# Designing a nanobody against a bacterial acylphosphatase

The target was a bacterial acylphosphatase, a small enzyme that hydrolyzes acyl phosphates.

Target sequence: MRRSGKGCCFIVKNSTTDALRVIVSGRVQGVAFRYATQEQAARLGLGGWVRNLPDGRVEAFFTGPKQALEEILAWCWSGPRLASVTKVEHEWRTAESAPGGFRITG

The site comprised a helical stretch (Gln67 to Ser78), a loop (Pro80 to Ser84) and a strand (Thr86 to Trp92). The binder was a nanobody, numbered here sequentially rather than by an antibody scheme.

Starting nanobody: QVQLQESGGGLVQAGGSLRLSCAGSGRTSGIAMMAWFRQAPGKEREFVSSIFLSTGSIVYRDSVKGRFTIARDNAANAVYLQMNSLKPEDTAVYYCAAFDEKRNDFYWGQGTQVTVSS

Folding the sequences together gives this model.
Amino acid sequence: MRRSGKGCCFIVKNSTTDALRVIVSGRVQGVAFRYATQEQAARLGLGGWVRNLPDGRVEAFFTGPKQALEEILAWCWSGPRLASVTKVEHEWRTAESAPGGFRITG
Amino acid sequence: QVQLQESGGGLVQAGGSLRLSCAGSGRTSGIAMMAWFRQAPGKEREFVSSIFLSTGSIVYRDSVKGRFTIARDNAANAVYLQMNSLKPEDTAVYYCAAFDEKRNDFYWGQGTQVTVSS
Repeated sequence: MRRSGKGCCFIVKNSTTDALRVIVSGRVQGVAFRYATQEQAARLGLGGWVRNLPDGRVEAFFTGPKQALEEILAWCWSGPRLASVTKVEHEWRTAESAPGGFRITG
Repeated sequence: QVQLQESGGGLVQAGGSLRLSCAGSGRTSGIAMMAWFRQAPGKEREFVSSIFLSTGSIVYRDSVKGRFTIARDNAANAVYLQMNSLKPEDTAVYYCAAFDEKRNDFYWGQGTQVTVSS
């Protein structure tokens, strides 16, 4: 609500959060990787998504506090019991903070 | 460019303990995370534990939680793995690894053998 003229202090709250994109290589599809990622993201309070790529890799995008993002990055090097992870590529980003959970998108 | 030296491996009875050490030397700028991996004969190398250098954030493989503890000595540029309640399935070569952000990959030590007898 506008009060009057110049005296109004207006704070635009564009809540941003840290974000992390990863690409996981190895034997990582067909081993419940996406479901395990969703479970870990939920435990850590992270938003975002995970999907299988056509080339056999898994891509994920996480949003949340930096410490939780570091934890899931390290977890991606382990993966679920049946996975065999050979490489995790990552990119730090920022994102708009949004309500919502973590989804499997493909 | 970074060099890693592990020590502390050996033969131990099931239920026993070992403490592994990893000393880093050379260029350490750009290293984001120190980690332990292990490789049993005929198996692929697997993640064991890590510690992020900036935040101190720690992750363990589920099968070692509560038994293994990773710790870092910032002054000595060293990382340790205390391994308690050892089981025969922990038998492996243990590797210290340093994750270089620029390379998006690890530098590796030469490994130290851990053998757990029943």

All structures and binding outcomes were computed, and none was measured experimentally. Each step made one or more swaps in the parent sequence, meaning the best design up to that point.

## 1. Met33 to Phe

According to the prediction, Met33 to Phe made the binder worse at holding the target. In CDR1, methionine had grazed the target's Ala74 and Trp77, whereas the stiffer ring grazed only Trp77. The binder's Phe52 and Thr55 also lost packing against the helix. The parent stayed.

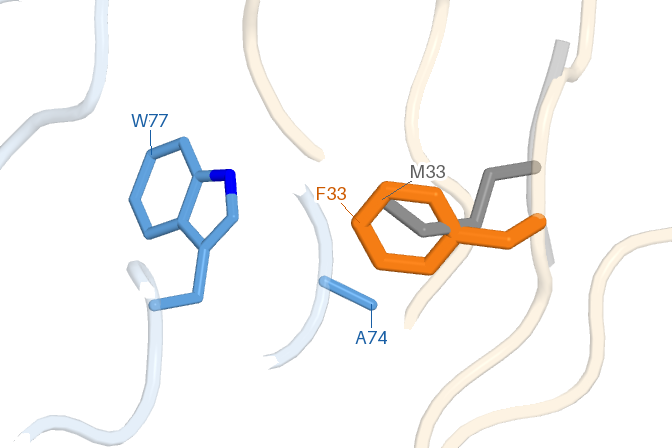
Met33 to Phe beside Ala74 and Trp77, with the old side chain gray, the new one orange and target residues blue. Each close-up shows one of several predicted models, with close polar atoms joined by dashes; a bond that most other predictions lack is treated as absent in the text.

## 2. Glu101 to His and Asn104 to Glu

Applied to the parent sequence, Glu101 to His with Asn104 to Glu was predicted to disfavor binding. Both original CDR3 residues had hydrogen-bonded to the target's His90, and neither replacement kept a steady contact. Being polar was evidently not enough, and the pair was dropped.

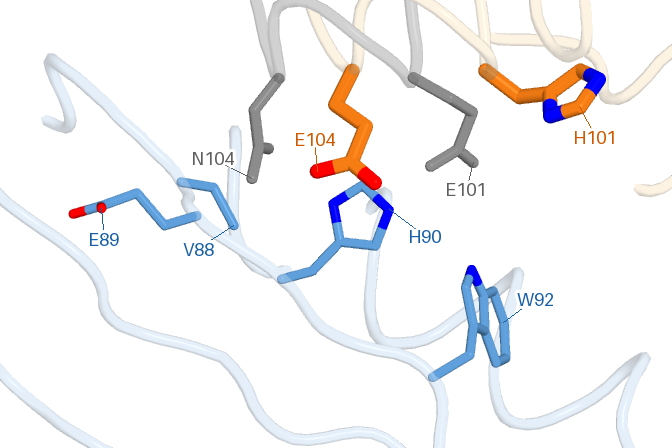
Glu101 to His and Asn104 to Glu near target Val88, Glu89, His90 and Trp92.

## 3. Ser57 to Ala

The Ser57 to Ala swap enhanced predicted affinity and was carried forward. Either side chain at this CDR2 position only brushed the target's Gln67, Glu70 and Glu71. However, binder Thr55 now rested against target Gln67, and binder Val59 against target Trp75. Removing the hydroxyl may have let CDR2 settle closer.

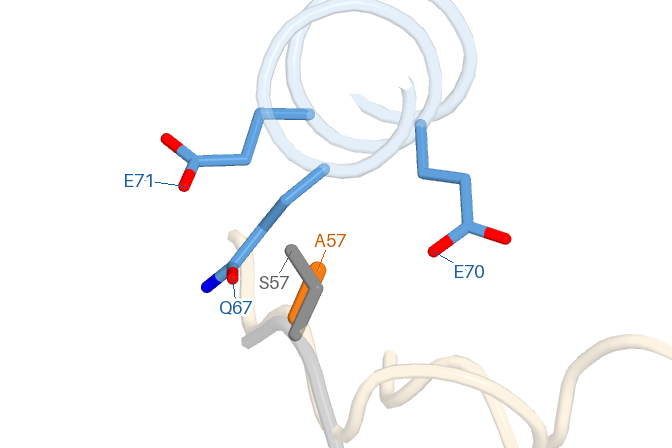
Ser57 to Ala beside target Gln67, Glu70 and Glu71.

## 4. Phe52 to Val

Following Phe52 to Val, the binder was expected to bind much less tightly. The CDR2 ring had lain against the target's Glu70, Leu73 and Ala74, and with valine no reliable binding geometry emerged. This parent, which was retained, probably depended on that broad nonpolar contact.

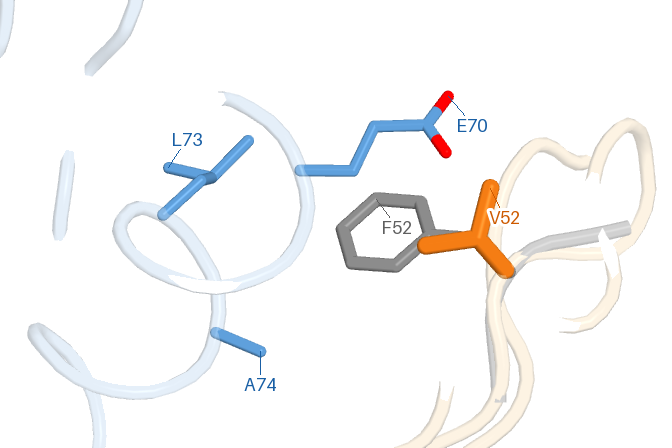
Phe52 to Val, overlaid on the earlier pose, with target Glu70, Leu73 and Ala74.

## 5. Ser50 to Tyr, Thr55 to Tyr and Val59 to Arg

In the prediction, Ser50 to Tyr, Thr55 to Tyr and Val59 to Arg together left the binder far worse at holding the target. In CDR2, Ser50 had skimmed the target's Ala74, Thr55 had hydrogen-bonded to its Glu70, and Val59 had nestled against its Glu71, Ala74 and Trp75. The variant could not be placed reliably and was discarded. Crowding was plausible, though no single swap could be blamed.

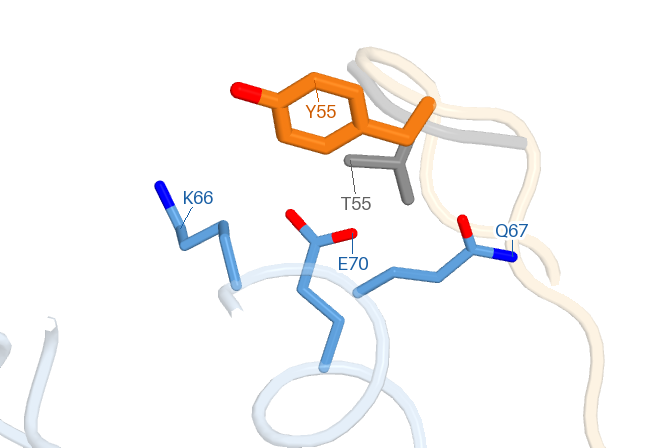
Thr55 to Tyr, overlaid on the earlier pose, with target Lys66, Gln67 and Glu70.

## 6. Met33 to Phe

Applied to the parent now carrying Ala57, Met33 to Phe disfavored predicted binding. The ring again gave up a light touch on the target's Ala74 and kept one on Trp77. No other losses appeared, so the contacts explained little. Methionine stayed.

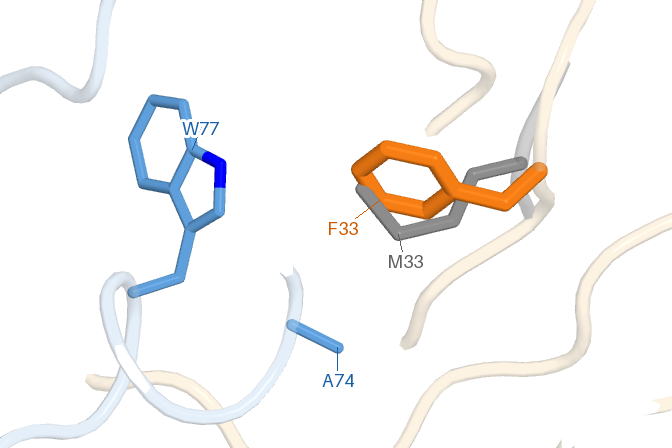
Met33 to Phe near target Ala74 and Trp77.

## 7. Asn104 to Val and Phe106 to Leu

Swapping Asn104 to Val and Phe106 to Leu sharply reduced computed affinity. In this parent's CDR3, Asn104 only skirted the target strand from Lys87 to His90, while Phe106 leaned on the target's Trp77. The variant had no dependable pose and was set aside. Losing the amide, the aromatic ring or both could have been responsible.

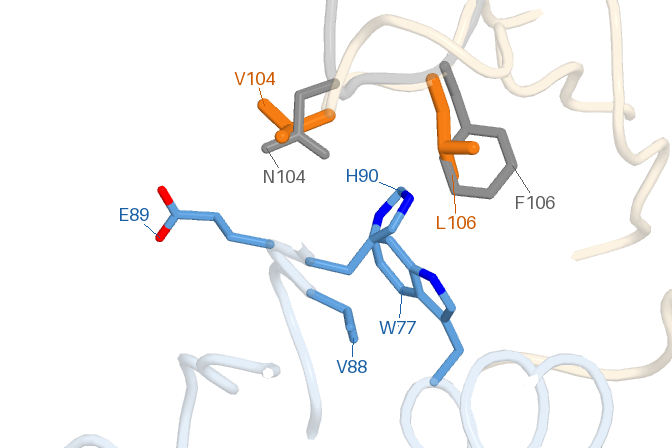
Asn104 to Val and Phe106 to Leu with target Trp77, Val88, Glu89 and His90.

## 8. Glu101 to Asp

Following Glu101 to Asp, the binder was predicted to bind less tightly. The shorter acid kept the hydrogen bond to the target's His90, but binder Val59 lost its packing against target Trp75. Reaching the same partner with a shorter arm may have shifted the binder. The parent was kept.

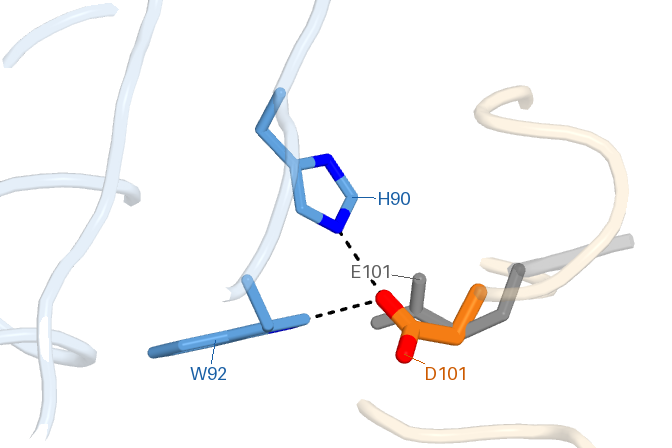
Glu101 to Asp beside target His90 and Trp92.

## 9. Phe99 to Tyr, Glu101 to Asp and Lys102 to Pro

According to the prediction, Phe99 to Tyr, Glu101 to Asp and Lys102 to Pro made the binder better at holding the target, and all three CDR3 swaps were adopted. Phe99 had simply rested against the target's His90; tyrosine also hydrogen-bonded to it and reached Trp77. Asp101 bonded to both His90 and Trp92 of the target.

Position 102 made no steady contact before or after, though proline may have stiffened the loop. Since Asp101 alone had lowered predicted binding, its value apparently depended on the accompanying swaps.

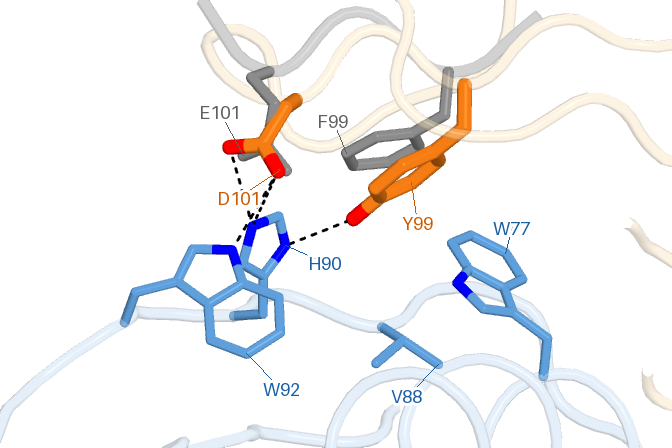
Phe99 to Tyr and Glu101 to Asp with target Trp77, Val88, His90 and Trp92.

## 10. Ala32 to Leu and Met33 to Phe

Applied to the new parent, Ala32 to Leu with Met33 to Phe favored modelled binding, and both were kept. In CDR1, leucine lightly reached the target's Glu70, Leu73 and Trp92, where alanine had made no steady contact. Phe33 lay against target Ala74, as methionine had in this parent.

The binder's framework Arg61 gained a hydrogen bond to the backbone of target Arg81, while its Ser54 and Thr55 lost theirs to Glu70. Either Leu32 or the altered CDR3 might have helped accommodate Phe33.

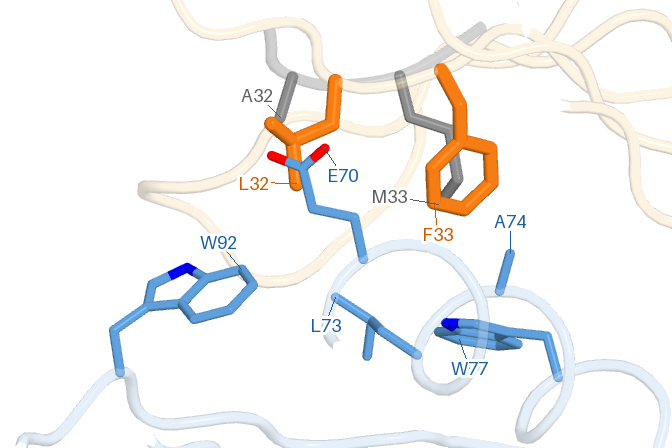
Ala32 to Leu and Met33 to Phe with target Glu70, Leu73, Ala74, Trp77 and Trp92.

## 11. Asn104 to Tyr

The Asn104 to Tyr swap greatly reduced predicted affinity and was rejected. Asparagine had by now formed hydrogen bonds with the target's His90, including its backbone. Tyrosine kept only the packing, and binder Arg61 lost its bond to target Arg81. A compact amide seemed to suit this strand better than a bulky ring.

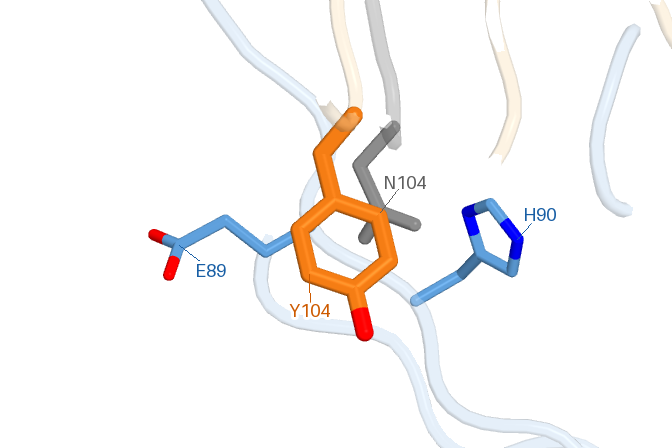
Asn104 to Tyr beside target Glu89 and His90.

## 12. Tyr99 to Phe

Following Tyr99 to Phe, the binder was expected to bind far less tightly. The ring stayed against the target's His90 but lost its hydrogen bond there and its contact with Trp77. Binder residues Phe33, Phe52 and Arg61 lost contacts too. Only a hydroxyl had been removed, suggesting that this group helped seat the whole interface. Tyrosine remained.

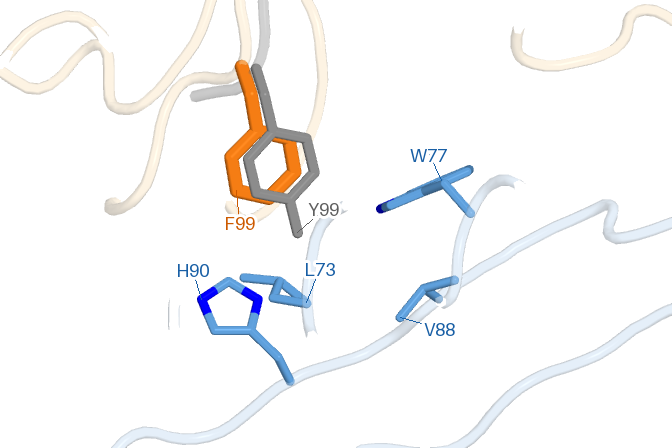
Tyr99 to Phe with target Leu73, Trp77, Val88 and His90.

## 13. Tyr99 to His

By the prediction, Tyr99 to His made the binder much worse at holding the target. Histidine only grazed the target's His90, and the same secondary contacts vanished as with phenylalanine. Although able to hydrogen-bond, it probably lacked the reach of tyrosine, which was retained.

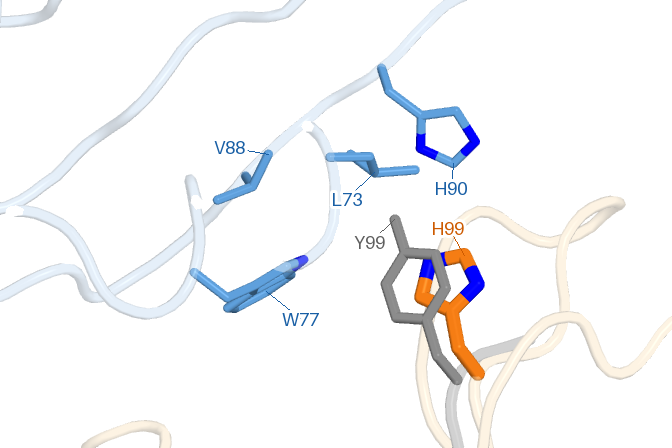
Tyr99 to His with target Leu73, Trp77, Val88 and His90.

## 14. Phe33 to Leu and Ser50 to Arg

Applied to the parent sequence, Phe33 to Leu with Ser50 to Arg strongly disfavored predicted binding. Phe33 had pressed against the target's Ala74, and Ser50 had just touched it. No trustworthy pose remained, and the pair was dropped. As in step 5, enlarging position 50 may have crowded the helix, but neither step isolated that change.

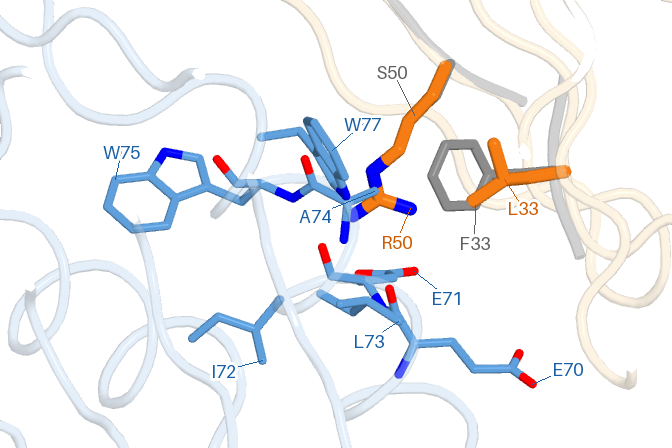
Phe33 to Leu and Ser50 to Arg, overlaid on the earlier pose, with target Glu70 through Trp75 and Trp77.

## 15. Asp101 to Glu

The Asp101 to Glu swap greatly lowered computed affinity. Both acids hydrogen-bonded to the target's His90 and Trp92, so the contacts did not explain the difference. Set beside step 8, this suggested that the preferred length depended on the surrounding sequence. Aspartate stayed.

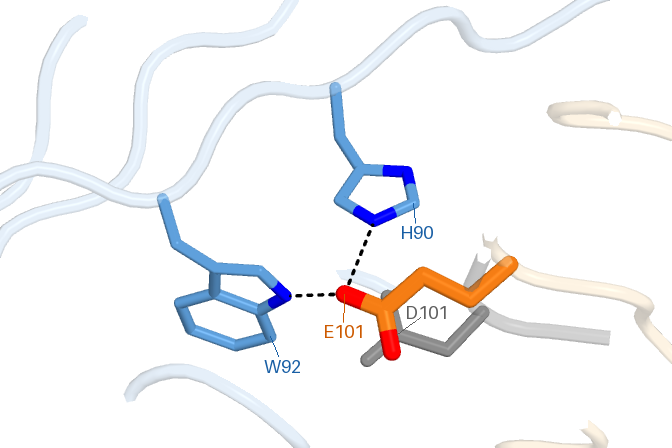
Asp101 to Glu beside target His90 and Trp92.

## 16. Phe52 to Val

Following Phe52 to Val, the binder was predicted to bind more tightly, and the swap was kept. The ring had contacted the target's Glu70, Glu71 and Ala74, while valine contacted only Glu71. However, binder Ser54 and Thr55 gained hydrogen bonds to target Glu70 and Glu71, respectively. Binder Phe33 also gained packing against target Trp77 as binder Phe37 lost it.

Unlike in step 4, the remodelled CDR1 and CDR3 may have held the pose, letting a smaller residue bring CDR2 closer.

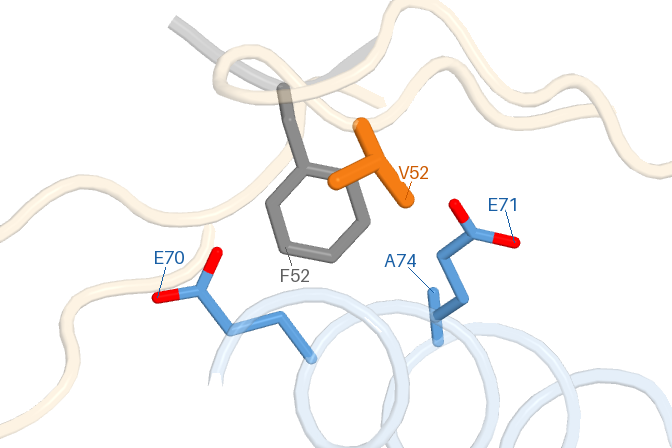
Phe52 to Val beside target Glu70, Glu71 and Ala74.

## What the predictions favored

Step 16 gave the best design overall, with a confidently modelled interface and far better predicted binding than the start. It carried Leu32, Phe33, Val52, Ala57, Tyr99, Asp101 and Pro102.

Final nanobody: QVQLQESGGGLVQAGGSLRLSCAGSGRTSGILFMAWFRQAPGKEREFVSSIVLSTGAIVYRDSVKGRFTIARDNAANAVYLQMNSLKPEDTAVYYCAAYDDPRNDFYWGQGTQVTVSS

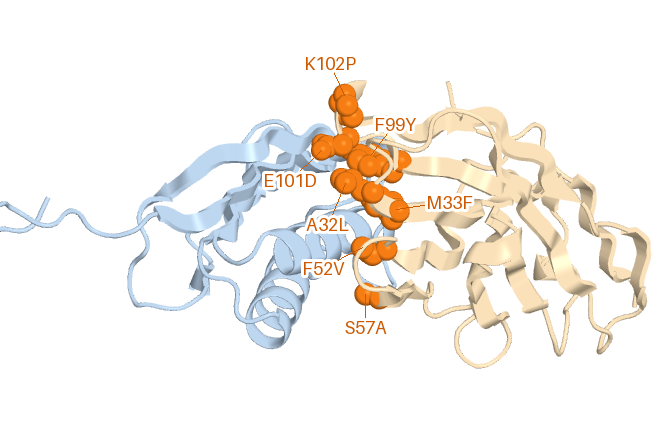
The final complex, with the target pale blue, the binder pale orange and side chains changed from the start as orange spheres.

On the target strand, the predictions favored precisely sized polar partners: Tyr99 and Asn104 for His90, and Asp101 for both His90 and Trp92. Around the target's Trp77 they favored aromatic rings, supplied by Phe33, Phe47, Tyr99 and Phe106.

Along the helix, they favored compact CDR2 residues, with Val52, Ala57 and Val59 providing packing and the Ser54 and Thr55 hydroxyls bonding to the target's Glu70 and Glu71. Framework Glu44 and Arg61 added hydrogen bonds to the target loop.

The predictions argued against replacing Tyr99 or Asn104, and against combinations that put bulky residues into CDR2. They also cautioned against using Phe33, Val52 or Asp101 without their supporting swaps, since each lowered predicted binding when introduced alone into an earlier parent.